# Editing a nanobody against FliT

The target is the flagellar protein FliT from Paenibacillus: MRSSSLLLEELAGLYKQVLEAPSFDRYEQVSEKMDQLYLDLSEKSFTAADKLTLEQIQNMHEKVIAVIQQEQKEIKNQINTMEMKKNVSNAYSTKASYTNDAFFVDIRN

The starting nanobody, numbered sequentially rather than by an antibody scheme: DVQLVESGGGVVQPGGSLRLSCVASGYTSSIFIMGWYRQAPGKEREKVAHISVGGIATYADSAKGRFTISRDESKNTVYLQMNSLRPEDTAAYYCRAIKWSGLPSYWGQGTLVTVSS

This is the structural model for those sequences.
Amino acid sequence: MRSSSLLLEELAGLYKQVLEAPSFDRYEQVSEKMDQLYLDLSEKSFTAADKLTLEQIQNMHEKVIAVIQQEQKEIKNQINTMEMKKNVSNAYSTKASYTNDAFFVDIRN
Amino acid sequence: DVQLVESGGGVVQPGGSLRLSCVASGYTSSIFIMGWYRQAPGKEREKVAHISVGGIATYADSAKGRFTISRDESKNTVYLQMNSLRPEDTAAYYCRAIKWSGLPSYWGQGTLVTVSS
């Protein structure tokens, strides 16, 4: 059973990894572990000692969400352009998965 | 806070399909992860699938290949498409939302799925 402070430091580390070269692909590489950390944290209580790490995570979270939102917008624009051109081969399995996961633009706040 | 309402449960024959819906309302912009859990009588609640803020789905082994989780941002709704249903899929199915800012998480009241001949 891991403490909240250990889980939060791991989570902060994942945010830092994404922000070293911000992109959806970089986020995707860590997303499963990041989600598991949030699942584990949902069962914990935070202490005053966790405050600084939580503030760091909040700041990094906002930056990562902005990257995700911007790239999702760009992908949507590319899909519209490909549909207009008709000669573009169907953006293969990645597009299908990404389109099905759809443009969740309200994550901020 | 966030409120979650599930629907779409029912009684189906083995091999059948159902699509569950979970509508989120309230402060939905804070939601980081949405997921589906289930609890069969006499068993512990178990995760079926979840979908991340980036739209990436993760499945329990029991759901892989048969179930699909998806999200419709325009309706604040998460779906669970369940195909090739088996009697062991019989359970109450619950929607869960986890906020990015930590705790608490939120649960719906559940929708019942029964798979029987």

Every structure and outcome here is a prediction, and none rests on measured binding.

## Candidate 1

Nanobody S29 has no stable contact, H50 hydrogen-bonds to target D35, and I98 rests against target L39 and S42. What do S29F, H50N and I98E do together?

Result: The combination is predicted to be harmful, and no reliable pose emerges. Shortening H50 or placing a charge beside L39 could be responsible, but the edits are not separated.

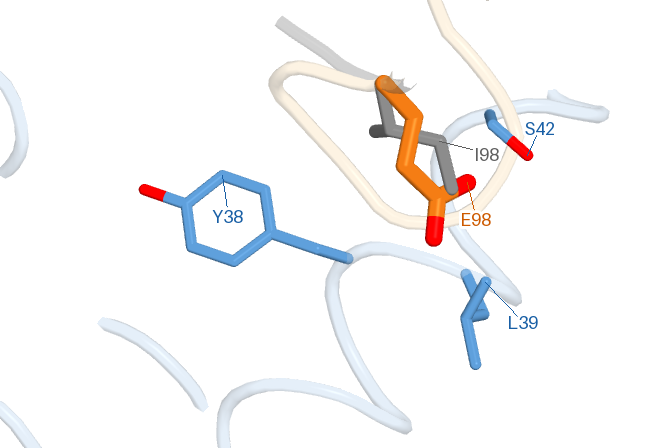
I98E overlaid on the parent's pose near target Y38, L39 and S42, with the old side chain gray, the new one orange and target residues blue. Throughout, dashed lines are the polar contacts of just the one model drawn; the text follows the consensus of the predictions, so the two can differ.

## Candidate 2

T28, in CDR1, makes no lasting contact with FliT. How does T28Y fare?

Result: It is predicted to be harmless. Y28 stays free, but the pose shifts: nanobody L103 gains target Y38 and L41, while W100 loses its backbone hydrogen bond to Y38. These changes may cancel.

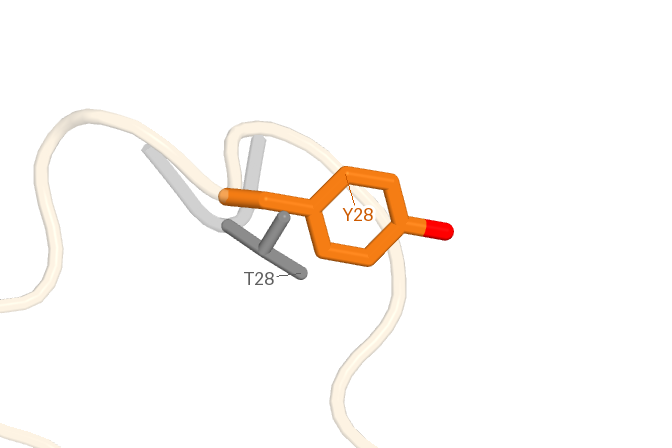
T28Y, with no target residue close enough to draw.

## Candidate 3

What happens when S29T adds a methyl group to a serine with no steady partner?

Result: The candidate comes out level in the prediction. T29 finds no partner either, and a shift separates nanobody I56 from target Y27.

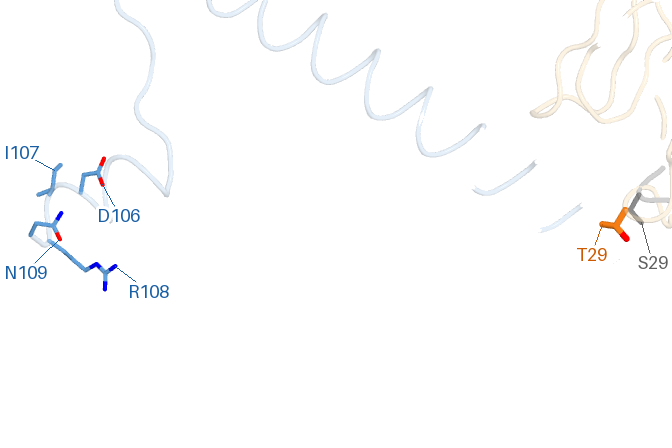
S29T near target D106, I107, R108 and N109.

## Candidate 4

I33 packs against target D35, while S29 and G55 lack stable contacts. What follows from S29A, I33Y and G55A?

Result: The set is predicted to be damaging and gives no dependable pose. Tyrosine may crowd the helix around D35, though its effect is not isolated.

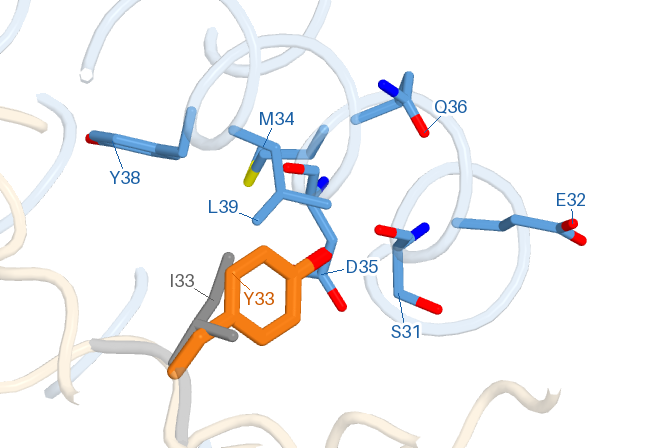
I33Y overlaid on the parent's pose near target M34, D35, Y38 and L39.

## Candidate 5

G55, in CDR2, has no steady hold on the target. What does G55Q change?

Result: The edit is predicted to be tolerated. The pose moves and glutamine only grazes target Q72, apparently adding little.

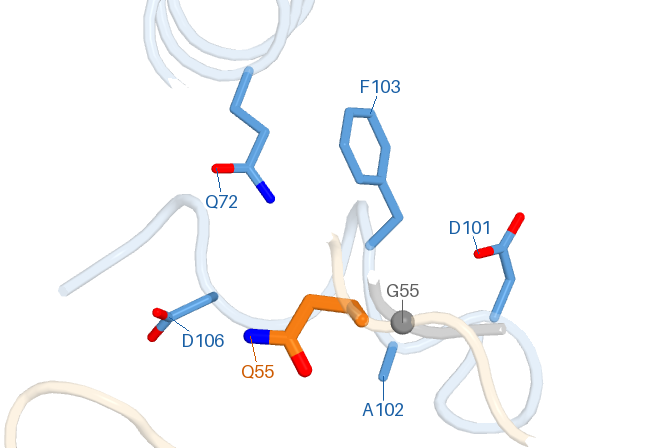
G55Q near target Q72, D101 and F103.

## Candidate 6

How does G55R fare at that same unengaged glycine?

Result: It comes out behind in the prediction, without a trustworthy pose. Since glutamine fits, arginine's charge or length is a likelier cause than the loss of glycine.

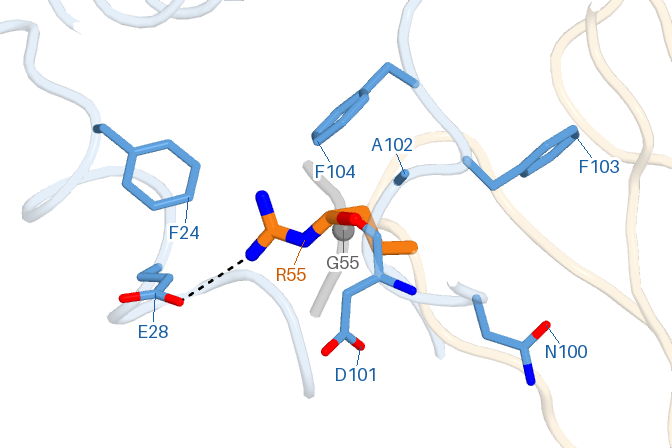
G55R near target F24, E28 and D101.

## Candidate 7

R96, in CDR3, hydrogen-bonds to target S42. What is the effect of R96N?

Result: The edit is predicted to be harmful, and the pose becomes uncertain. Asparagine may be too short to replace arginine, either at the interface or in supporting the loop.

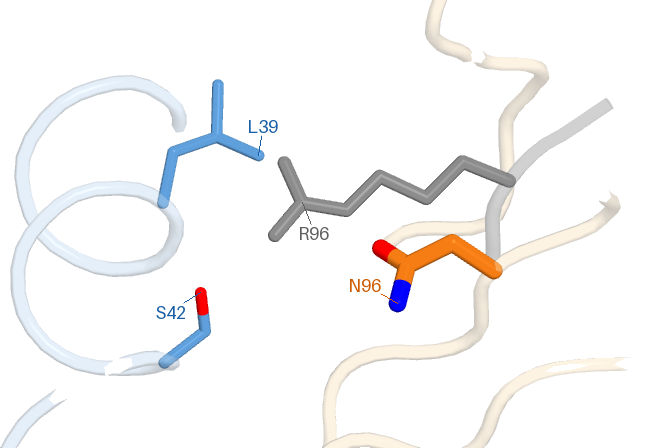
R96N near target L39 and S42.

## Candidate 8

Does S29Y, which puts a ring on the noncontacting serine, make a difference?

Result: It is predicted to be harmless. Y29 remains unengaged. In a shifted pose, nanobody W100 gains packing on target Y38 while I56 loses target Y27, perhaps an even trade.

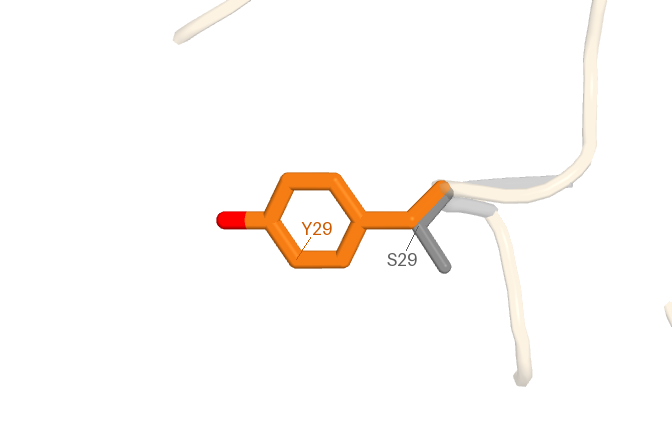
S29Y, with the old binder overlaid on the new pose and no target residue near enough to draw.

## Candidate 9

F32 touches target M34, Y38 and H61, V53 touches target I65, and S29 is free. What comes of S29G, F32I and V53F?

Result: The candidate comes out far ahead in the prediction and becomes the parent sequence. I32 keeps only Y38, while F53 spreads across target Y27, M34, H61, I65 and I68. G29 has no stable contact.

As the pose shifts, nanobody I33 and W100 gain packing on Y38, and W100 reaches target I57. The hydrogen bonds from R96 to S42 and from W100 to Y38 disappear. A ring at 53 plausibly fills this largely hydrophobic patch better, with the smaller I32 making room, but no edit can be credited alone.

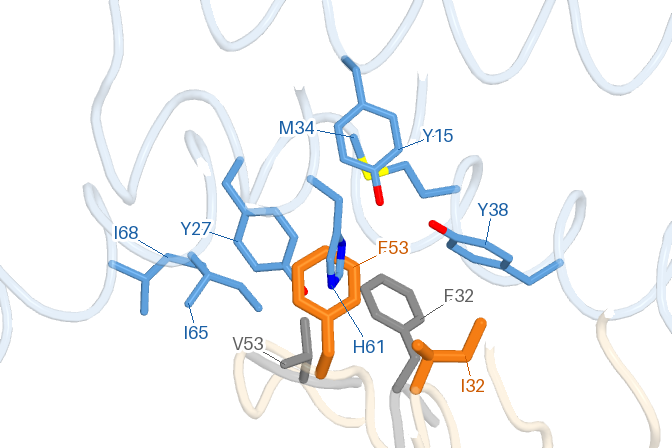
V53F and F32I near target Y27, M34, Y38, H61, I65 and I68.

## Candidate 10

F53 occupies that patch, I56 lies against target F24, Y27 and E28, and G102 brushes target F46. How do F53Y, I56Y and G102A fare?

Result: Together they are predicted to be very damaging, leaving no reliable pose. Burying a hydroxyl at 53 could be costly, although either other edit may contribute.

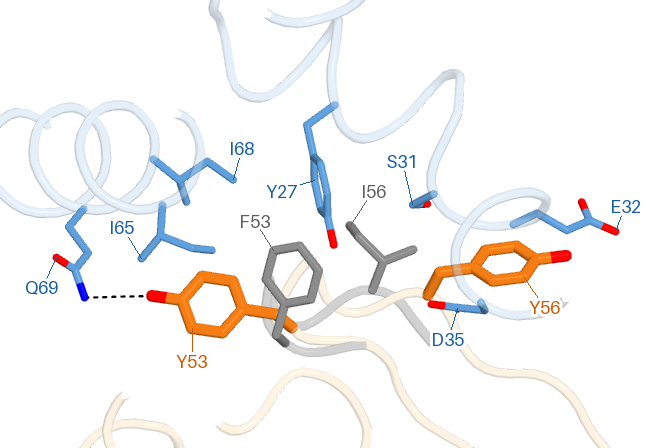
F53Y and I56Y near target Y27, S31, I65 and I68.

## Candidate 11

The backbone of G54 hydrogen-bonds to target Y27. What does G54R do?

Result: It is predicted to be harmful. R54 packs against target F24 and Y27 and hydrogen-bonds to Q72, and nanobody L103 gains target L54. However, the shifted pose loses the hydrogen bonds from positions 52 and 54 to Y27, along with I56's contact with F24. Glycine probably lets this turn sit snugly.

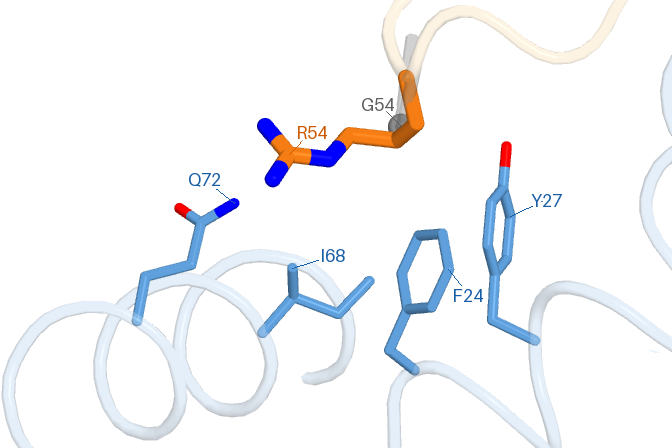
G54R near target F24, Y27, I68 and Q72.

## Candidate 12

I56 meets target F24, Y27 and E28, I98 meets L39 and S42, and G102 grazes F46. What is the effect of I56F, I98V and G102V?

Result: The candidate falls far behind in the prediction. F56 keeps the same partners, V98 moves to target Y38, and V102 has no steady contact. Nanobody R96 gains hydrogen bonds to target S42 and the L39 backbone, but W100 loses target I57. Both hydrogen bonds to target Y27 vanish again, which may explain the decline without showing which edit causes it.

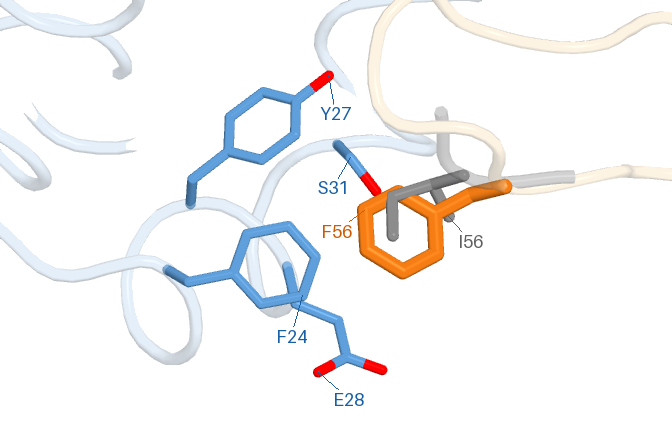
I56F near target F24, Y27, E28 and S31.

## Candidate 13

T28 still lacks a stable contact. How does T28Y fare on the present parent sequence?

Result: This time it is predicted to be helpful, and it is carried forward. Y28 has no steady partner; nanobody L103 gains target L54, and I33 loses Y38. These contacts do not explain the gain, but the contrast with candidate 2 shows that an edit's effect can depend on its background.

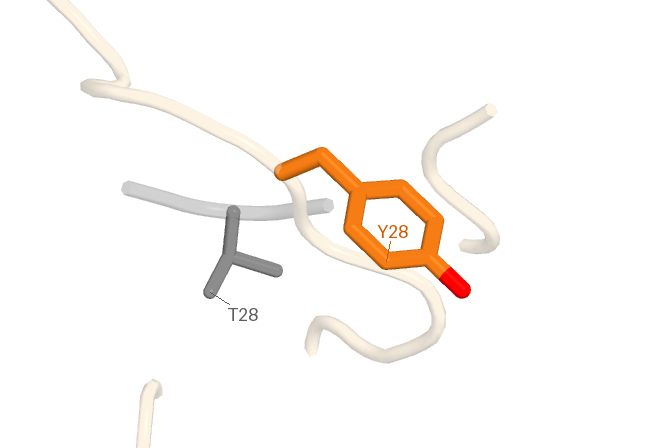
T28Y, with the old binder overlaid on the new pose and no target residue close enough to draw.

## Candidate 14

I33 rests on target D35, Y59 has no lasting contact, and S105 skims target S42. What follows from I33V, Y59L and S105D?

Result: The trio is predicted to be very harmful. V33 only grazes D35, L59 is unengaged, and D105 still skims S42. In the shifted pose, W100 trades target H61 for L54, which nanobody L103 loses. Thinner packing at D35 or aspartate's charge might be responsible.

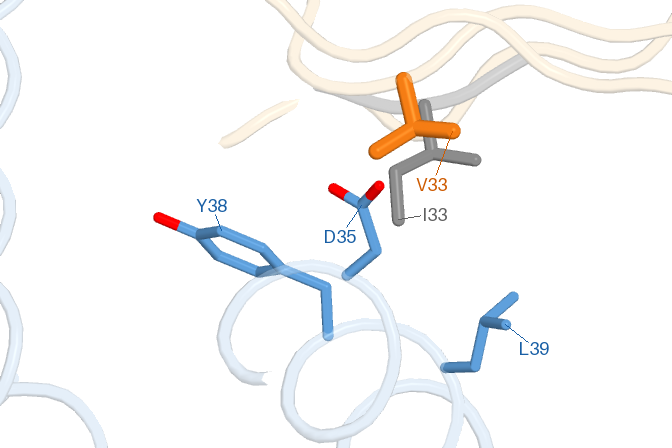
I33V near target D35, Y38 and L39.

## Candidate 15

F53 now contacts target Y27, M34, H61 and I65. What does F53P do?

Result: On its own, this edit is predicted to be damaging. Proline retains only H61. Although the pose shifts to bring I33 onto target Y38 and W100 onto L54, the aromatic ring's broad coverage seems hard to replace.

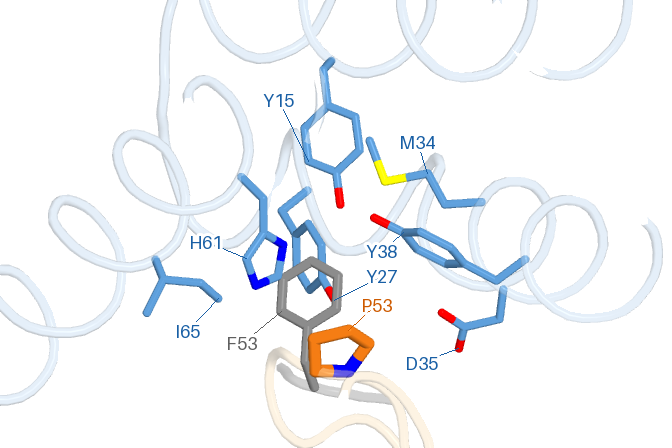
F53P near target Y27, M34, H61 and I65.

## Candidate 16

S101, in CDR3, has no steady target contact. How does S101P fare?

Result: It is predicted to be advantageous and joins the parent sequence. P101 nestles against target Y38, L41, F46 and L54, and W100 also gains L54. Nanobody L103 gives up Y38, L41 and L54. Proline probably suits this hydrophobic patch and may also stiffen the loop.

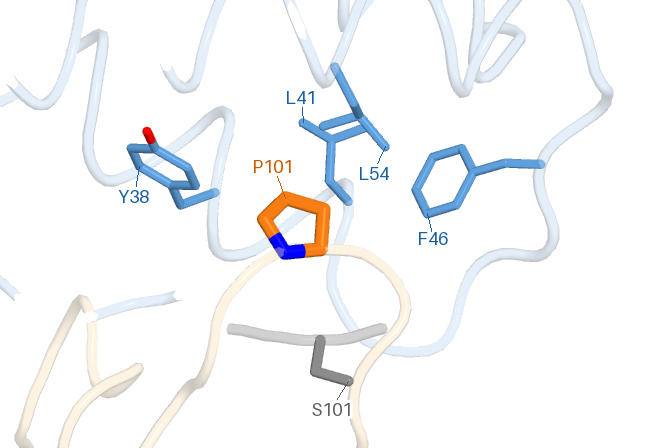
S101P near target Y38, L41, F46 and L54, with the old binder overlaid on the new pose.

## Candidate 17

I98 lies against target L39. What changes with I98L?

Result: The edit is predicted to be tolerated but brings no clear gain, so I98 stays. L98 touches target Y38 and L39, Y28 meets target A102, and R96 regains its hydrogen bond to S42. The similar side chains appear to serve equally well.

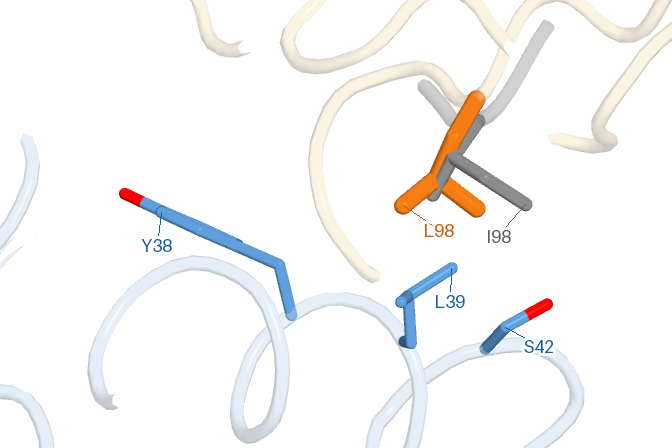
I98L near target Y38, L39 and S42.

## The final design and what FliT favors

Candidate 16 is the best overall. It carries T28Y, S29G, F32I, V53F and S101P, and comes out far ahead of the start in the prediction, with a confidently modelled interface.

Its sequence: DVQLVESGGGVVQPGGSLRLSCVASGYYGSIIIMGWYRQAPGKEREKVAHISFGGIATYADSAKGRFTISRDESKNTVYLQMNSLRPEDTAAYYCRAIKWPGLPSYWGQGTLVTVSS

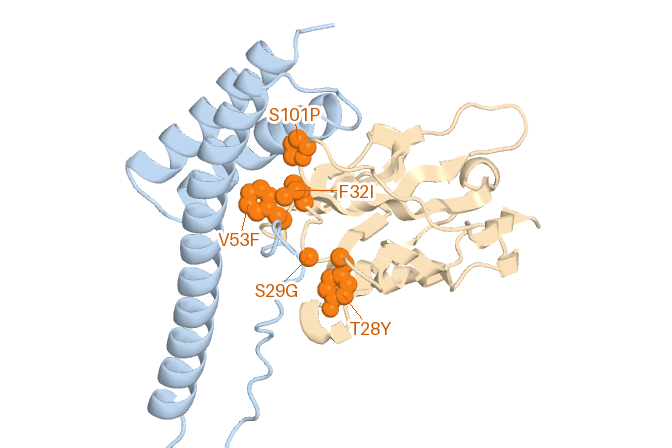
The final complex, with the target pale blue, the nanobody pale orange and side chains that differ from the start as orange spheres.

The predictions favor hydrophobic packing against FliT's helices. Phenylalanine at nanobody position 53 covers target Y27, M34, H61, I65 and I68. Proline at 101 fills the patch formed by Y38, L41, F46 and L54, while W100 spans Y38, L54, I57, Q58 and H61. Aliphatic side chains sit around these anchors: I32 on Y38, I33 on D35, I56 on F24, Y27 and E28, and isoleucine or leucine at 98 on L39.

The favored design also keeps hydrogen bonds from H50 to target D35, from S52 and the G54 backbone to target Y27, and from S105 to target E43. Tyrosine at 28 helps in the later background and touches target F103 in the final model, whereas position 29 accepts several residues.

The predictions disfavor arginine at 54 or 55, proline at 53 and asparagine at 96. Edits that fare badly only in combination remain individually unresolved. New contacts alone are no guarantee of a predicted gain, particularly when the hydrogen bonds to target Y27 are lost.